The target is a glycosyltransferase family 8 protein from a Caulobacteraceae bacterium, possibly just one domain of it: MKKVVVTQAFGDQWLEVLNLTRPRMESYCKRHEQDFISIEKPLAHPVQYSKLIIPHLMTTKGYDVVTFLDADVLVALDCPDISLDVEKFCAFDEGA

The starting binder is a 123-residue nanobody: QVQLVESGGGLAKPGGSLRLSCVATGTLSSLNVMGWYRQAPGKDRELVAEIFGEEPLHYADSVKGRFTISRDDAKNAVYLQMSDLKSEDTAVYYCNIVDYEFDDDDIPYYKYWGQGTRVTVSS

Structure prediction before any mutation:
């Protein structure tokens, strides 16, 4: 089963936010043996279409599971594999 | 090189029906959004309908319940079934395809437009 975490950030302000959150996303991906992809250029369609288009794009690249995280999500240091239990979301600060 | 070939426009009576077709020649990726736009005399071009995969993404409020977008990926074709036509539907209708590719960490896209097909609804 091939898994990927995808995020998107457009423009300088959102790229600065992603610089703060990306290390947690990458650490999560390393712990759970998932790929990580950031989309940093706008698509031709509005952002709400991105959440429909990107998962389909990832399946054409051979991924079976796609996890989309907004750029401002800070993944907890010990976050379990959220693709297995969607009711246990650990996208907040570490300290919880 | 992708070219869009449109057909199905013409003259219709109010309450009538027309079916627009658009076939893409050349090679498209597996991931694209197909749509129809229209431009009435003296007005800006407006989005009529868009479809992604088998799911319609959008219909203009003025055409909801009257027009249906569909596609046939085996033929690289997109269709607009127009029913209950009204005089305000008179316009040039343009086929549009946005073709997405994946290149490293980038998702480039290419926009293609048809030449337009005229629809006239006479009162």
């Amino acid at each position: 089963m091939k898994k990927v975490v995808v995020t998107q950030a457009f423009g300088d302000q959102w790229l600065e936010v992603l610089n703060l959150t990306r290390p947690r996303m990458e650490s999560y991906c390393k712990r759970h043996e998932q790929d990580f992809i950031s989309i940093e250029k706008p698509l031709a369609h509005p952002v709400q279409y991105s959440k429909l288009i990107i998962p389909h794009l990832m399946t054409t690249k051979g991924y079976d599971v796609v996890t989309f995280l907004d750029a401002d999500v800070l993944v907890a240091l010990d976050c379990p594999d959220i693709s297995l239990d969607v009711e246990k979301f650990c996208a907040f600060d570490e300290g919880a | 090189q992708v070219q869009l070939v449109e057909s199905g426009g013409g003259l219709a009576k109010p309450g009538g029906s027309l079916r627009l077709s658009c076939v893409a020649t050349g090679t498209l990726s597996s991931l694209n959004v197909m749509g129809w736009y229209r431009q009435a005399p003296g007005k800006d071009r407006e989005l009529v309908a868009e479809i992604f995969g088998e799911e319609p993404l959008h219909y203009a409020d003025s055409v909801k319940g009257r027009f249906t977008i569909s596609r046939d990926d085996a033929k690289n074709a997109v269709y607009l079934q127009m029913s209950d036509l009204k005089s305000e539907d008179t316009a040039v209708y343009y086929c549009n395809i946005v073709d997405y590719e994946f290149d490293d960490d980038d998702i480039p896209y290419y926009k293609y437009w048809g030449q337009g097909t005229r629809v006239t609804v006479s009162s």

The site spans a target strand carrying Asp35, Ile37 and Ile39, a loop from Pro42 to Pro46, and a helical stretch from Tyr49 to Lys61. Residues are numbered sequentially along each chain, without an antibody numbering scheme. All structures and outcomes here are computed, with each change judged from a predicted interface rather than an experiment.

The starting nanobody is the running best at the outset. It has no reliable pose, so its residues have no known contacts.

The first trial changes aspartate 105 to histidine and tyrosine 109 to valine, both in the binder's CDR3 loop. The pair is predicted to be deleterious. The pose remains uncertain, so contacts offer no explanation.

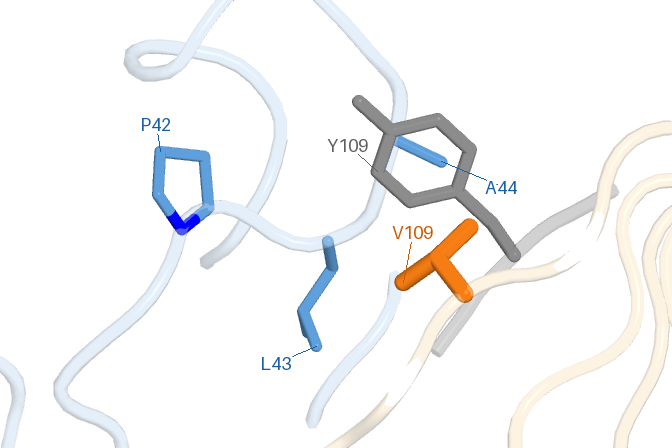
Tyrosine 109 to valine near target Pro42, Leu43 and Ala44, with the old side chain gray, the new one orange and target residues blue. Throughout, dashed lines are the polar contacts of just the one model drawn; the description keeps to bonds found in a majority of the models.

Next come serine 30 to threonine and leucine 31 to aspartate in CDR1, with phenylalanine 52 to tyrosine in CDR2. This more polar variant underperforms in silico, and its placement is still unresolved.

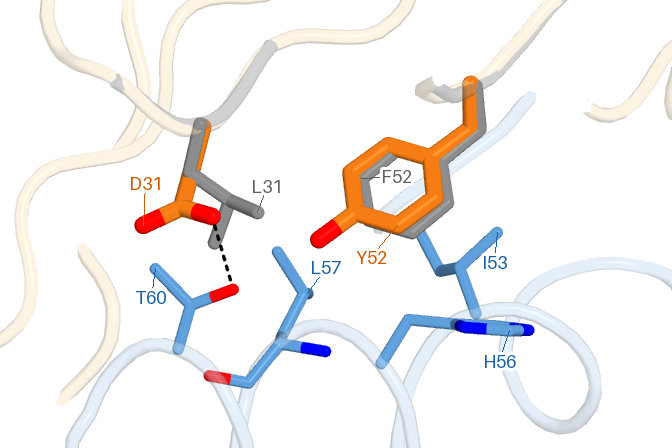
Phenylalanine 52 to tyrosine and leucine 31 to aspartate near target Ile53, His56 and Leu57, with the old binder overlaid on the new pose.

The third trial touches every CDR: serine 30 to phenylalanine, leucine 57 to tyrosine and phenylalanine 102 to glycine. Adding two rings and removing another is predicted to be deleterious, with no dependable structure to say why.

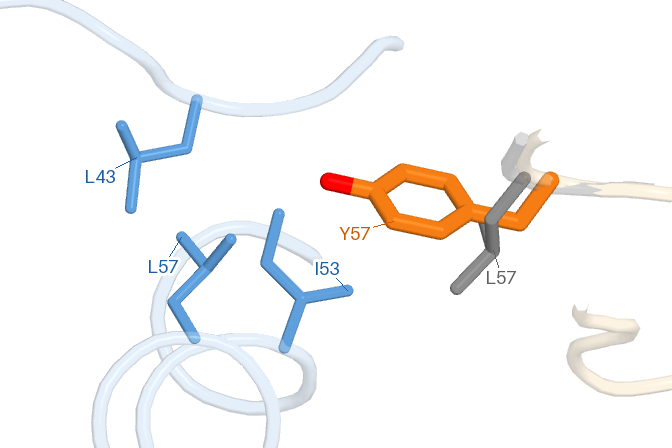
Binder leucine 57 to tyrosine near target Leu43, Ile53 and Leu57, with the old binder overlaid on the new pose.

Three CDR3 side chains shrink in the fourth trial: phenylalanine 102 to valine, aspartate 105 to serine and tyrosine 109 to serine. The variant underperforms in silico and finds no settled position.

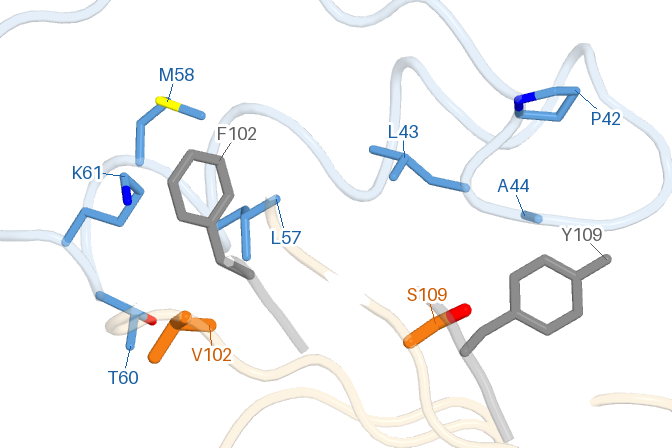
Phenylalanine 102 to valine and tyrosine 109 to serine, with target Leu43, Ala44, Met58 and Lys61.

The fifth trial makes two CDR2 residues aliphatic, changing glutamate 50 to leucine and phenylalanine 52 to isoleucine. The predicted effect is roughly neutral. The pose stays unclear, and the starting sequence is kept.

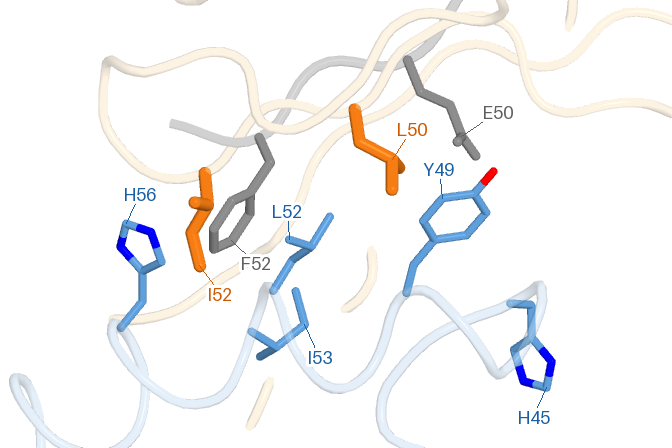
Phenylalanine 52 to isoleucine and glutamate 50 to leucine, near target His45, Tyr49, Ile53 and His56.

Charges replace rings in the sixth trial, with phenylalanine 52 to arginine and phenylalanine 102 to glutamate. Together they are predicted to be deleterious, again without interpretable contacts.

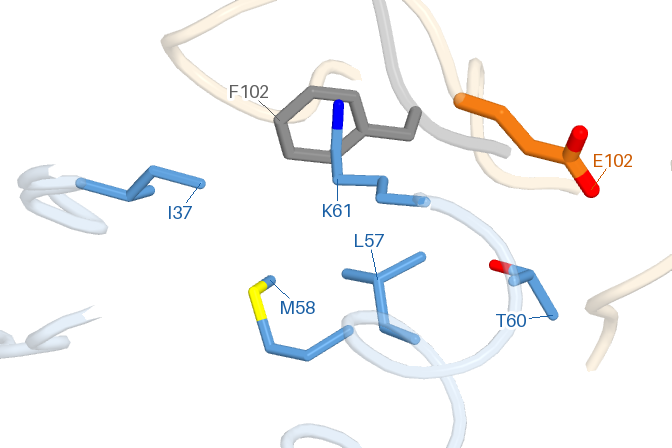
Phenylalanine 102 to glutamate beside target Leu57, Met58 and Lys61.

The seventh trial moves aromatic bulk along CDR3 by changing valine 98 to phenylalanine and tyrosine 100 to methionine. In silico, it underperforms the running best and yields no trustworthy pose.

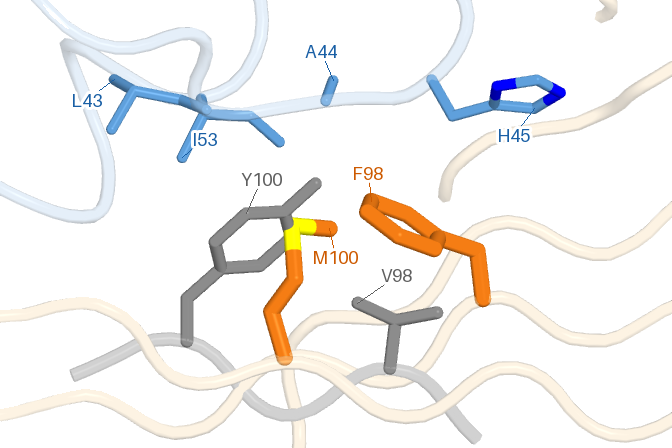
Tyrosine 100 to methionine and valine 98 to phenylalanine, near target Leu43, Ala44, His45 and Ile53.

The eighth trial pairs leucine 31 to tyrosine in CDR1 with isoleucine 107 to valine in CDR3. This is predicted to be deleterious, for reasons the uncertain structure cannot reveal.

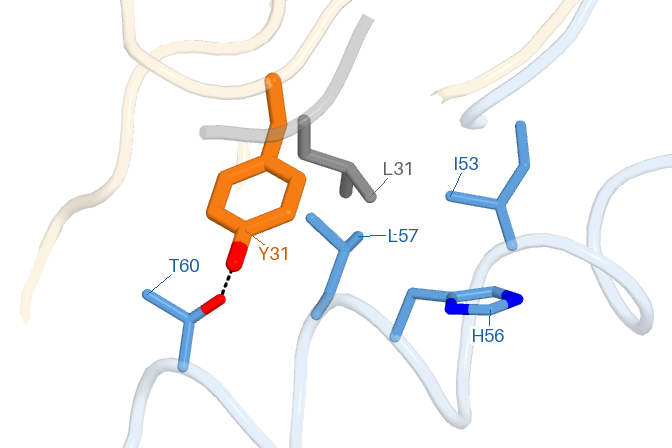
Leucine 31 to tyrosine beside target Ile53, His56, Leu57 and Thr60.

The ninth trial changes leucine 31 to valine, phenylalanine 52 to tyrosine and, in CDR3, proline 108 to valine. The combination outperforms in silico and becomes the running best.

A defined pose now appears. Binder Val31 rests against target His56 and Leu57, while binder Tyr52 lies against target Leu52, Ile53 and His56 and hydrogen-bonds to that histidine. Tyrosine plausibly suits this helix because it offers both a nonpolar ring and a hydroxyl. Yet the same tyrosine did not rescue the second trial, so context matters. Binder Val108 makes no lasting contact, though losing proline could alter the loop's shape. No single change can take the credit.

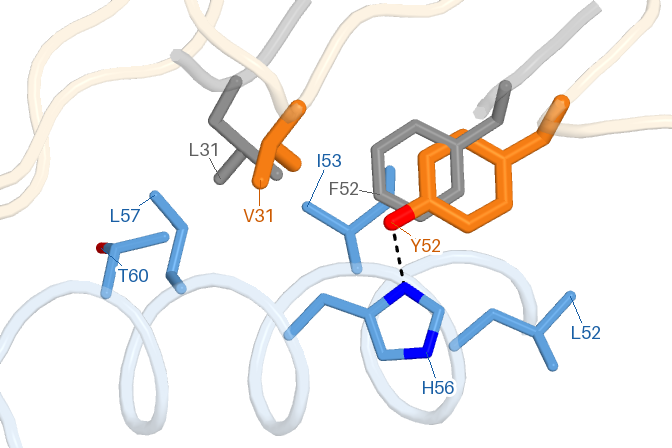
Leucine 31 to valine and phenylalanine 52 to tyrosine, with target Leu52, Ile53, His56 and Leu57.

The tenth trial changes glutamate 50 to isoleucine, phenylalanine 102 to leucine and tyrosine 109 to leucine. Binder Glu50 has been hydrogen-bonding to target His45 and Tyr49, binder Phe102 touching target Met58 and Lys61, and binder Tyr109 covering target Leu43 and Ala44. The set is predicted to be deleterious.

The pose shifts. Binder Ile50 has no steady partner, Leu102 meets target Thr60 and Lys61, and binder Leu109 keeps only target Leu43. Binder Tyr52 loses target Ile53 and its bond to His56. New contacts, including binder Leu47 against target Tyr49, apparently fail to compensate.

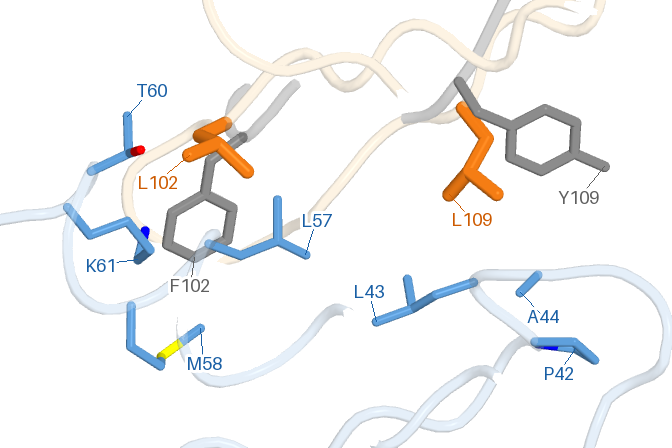
Phenylalanine 102 to leucine and tyrosine 109 to leucine, with target Leu43, Ala44, Met58 and Lys61.

The eleventh trial combines phenylalanine 102 to leucine with aspartate 105 to leucine. The old phenylalanine touches target Met58 and Lys61, while the aspartate has no consistent partner. This pair is predicted to be beneficial, and both changes carry forward.

Binder Leu102 preserves the ring's contacts, and Leu105 reaches target Asp35 and Ile37. Binder Ile107 also gains target Ile37, and binder Glu101 forms a salt bridge with target Lys61. A likely reason is that leucine at 105 extends nonpolar contact onto the strand while removing a negative charge near target Asp35, although the two changes are not separated.

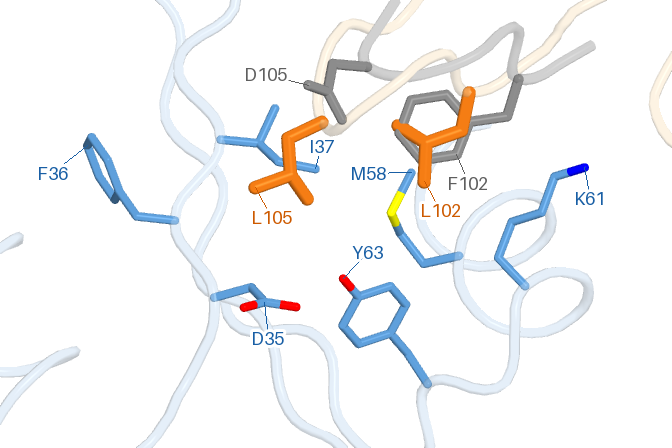
Phenylalanine 102 to leucine and aspartate 105 to leucine, near target Asp35, Ile37, Met58 and Lys61.

The twelfth trial changes glutamate 50 to leucine, tyrosine 52 to serine and glutamate 101 to isoleucine. The old residues supply, respectively, a hydrogen bond to target His45, the ring and hydroxyl against the target helix around His56, and the salt bridge to target Lys61. The variant underperforms badly in silico, and the pose is no longer reliable. Removing several anchors at once probably explains it.

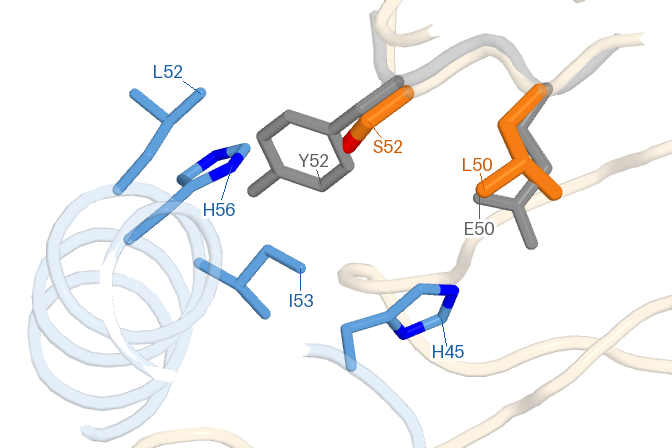
Tyrosine 52 to serine and glutamate 50 to leucine near target His45, Ile53 and His56, with the variant overlaid on the earlier pose.

In the thirteenth trial, the changes are valine 31 to alanine, leucine 102 to isoleucine and tyrosine 109 to glycine. The valine touches target His56 and Leu57, the leucine Met58 and Lys61, and the tyrosine Leu43 and Ala44. The prediction is strongly deleterious.

Binder Ala31 retains only target Leu57, and binder Gly109 loses hold of the target loop. Binder Ile102 adds target Leu57 and binder Ser30 bonds to target His56, but the salt bridge disappears. Lost side-chain coverage and that broken charge pair probably outweigh the gains.

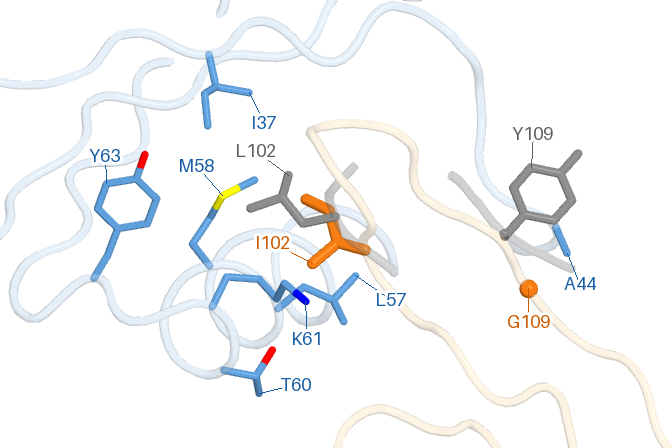
Leucine 102 to isoleucine and tyrosine 109 to glycine, with target Ala44, Leu57, Met58 and Lys61.

The fourteenth trial changes isoleucine 107 to arginine and tyrosine 109 to leucine. The isoleucine nestles among target Ile37, Ile39, Leu43, Ile54, Leu57 and Met58, and the tyrosine covers target Leu43 and Ala44. This variant underperforms by a wide margin in silico and cannot be placed with confidence. Forcing a long, charged side chain into such a greasy patch is the likeliest cause, though the lost ring may contribute.

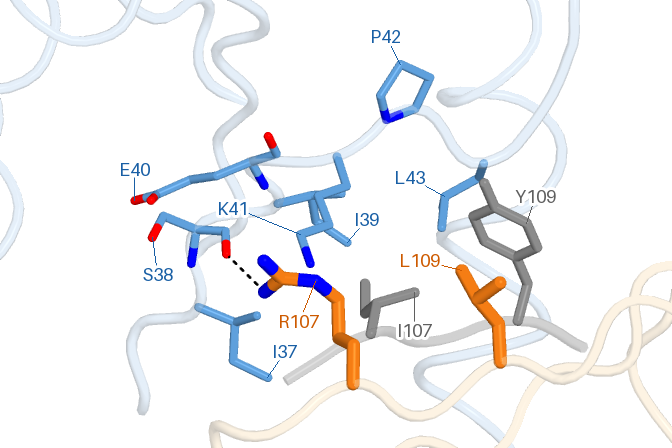
Isoleucine 107 to arginine and tyrosine 109 to leucine, near target Ile37, Ile39, Pro42 and Leu43.

The fifteenth trial changes glutamate 50 to serine and, in CDR3, lysine 111 to arginine. The glutamate hydrogen-bonds to target His45, and the lysine just grazes target Ala44. The result outperforms in silico, making it the new running best.

Binder Ser50 has no stable contact, and Arg111 still only brushes target Ala44. Binder Tyr100 gains target Leu57, while binder Val33 and Val98 lose target His45. These contacts do not clearly explain the gain, but they suggest the glutamate's hydrogen bond is dispensable.

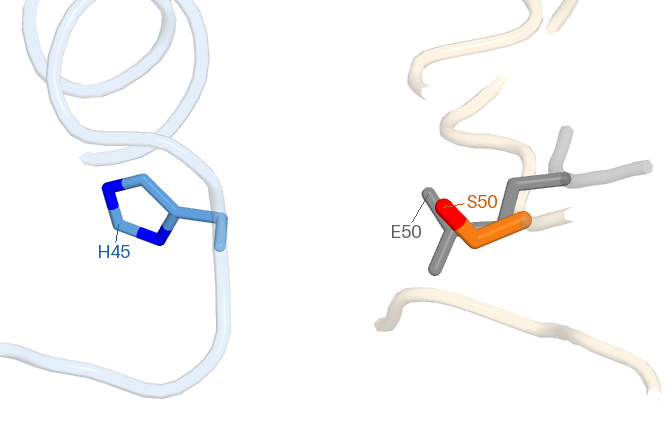
Glutamate 50 to serine beside target His45.

The sixteenth trial changes tyrosine 100 to isoleucine and leucine 102 to glutamine. The tyrosine contacts target Leu43, His45, Ile53 and Leu57, hydrogen-bonding to both the backbone and side chain of His45. The leucine leans on target Met58 and Lys61. The pair is predicted to be severely deleterious, leaving no convincing pose. Isoleucine cannot reproduce the tyrosine's reach or hydroxyl, and polar glutamine probably suits the target methionine poorly.

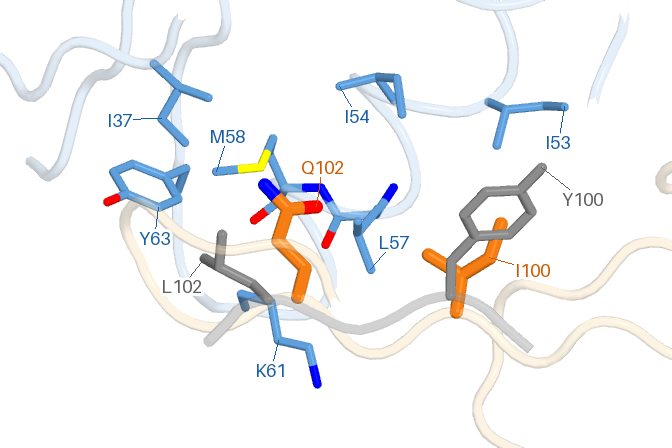
Tyrosine 100 to isoleucine and leucine 102 to glutamine near target Ile53, Leu57, Met58 and Lys61, with the variant overlaid on the earlier pose.

The seventeenth trial changes valine 31 to tyrosine, tyrosine 52 to valine and arginine 111 to methionine. The valine touches target His56 and Leu57, the tyrosine lies on Leu52 and Ile53 while bonding to His56, and the arginine skims Ala44. The variant underperforms in silico.

Binder Tyr31 spreads over target Ile53, His56, Leu57 and Thr60, hydrogen-bonding to His56 and the Ile53 backbone, and binder Met111 settles against target Ala44. However, binder Val52 scarcely reaches target His56, and binder Tyr100 loses its packing against target His45 and Ile53. The relocated ring seems to come at its neighbors' expense.

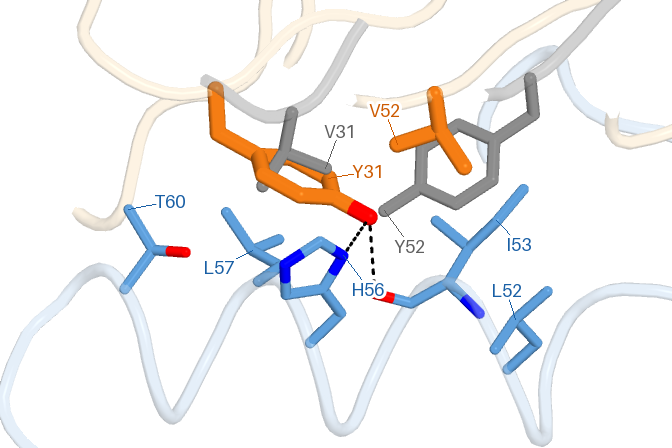
Valine 31 to tyrosine and tyrosine 52 to valine, with target Leu52, Ile53, His56 and Leu57.

The overall best is the design from the fifteenth trial: QVQLVESGGGLAKPGGSLRLSCVATGTLSSVNVMGWYRQAPGKDRELVASIYGEEPLHYADSVKGRFTISRDDAKNAVYLQMSDLKSEDTAVYYCNIVDYELDDLDIVYYRYWGQGTRVTVSS

It carries Val31, Ser50, Tyr52, Leu102, Leu105, Val108 and Arg111. It far outperforms the start in silico, although its predicted interface is only moderately confident.

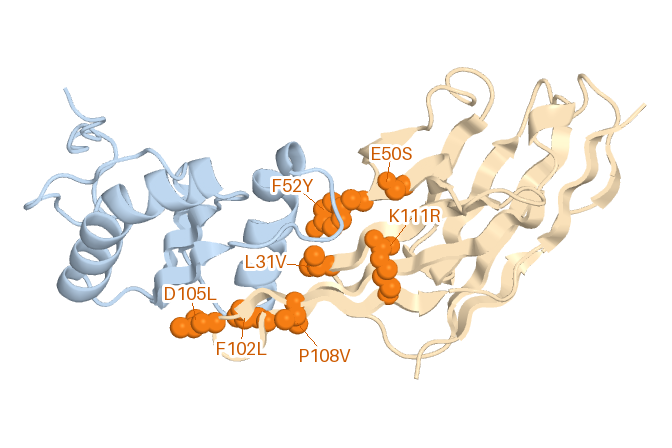
The final complex, with the target pale blue, the binder pale orange and side chains that differ from the start as orange spheres.

For this target, the predictions favor a largely hydrophobic CDR3 that spans strand, loop and helix. Binder position 107 wants a nonpolar side chain, here isoleucine, among target Ile37, Ile39, Leu43, Ile54 and Leu57. Leucines at binder 102 and 105 extend that surface toward target Met58 and Ile37, and an acid at binder 101 pairs with target Lys61.

Tyrosines supply much of the rest. Binder Tyr100 bonds to target His45, binder Tyr52 bonds to target His56, and binder Tyr109 covers target Leu43 and Ala44. A compact valine at binder 31 fits against the helix, and a small serine is enough at 50.

The predictions argue against charge at binder 107, stripping away those tyrosines, or giving up the salt bridge. Since the changes came in groups, these preferences are inferences about combinations rather than proven effects of single residues.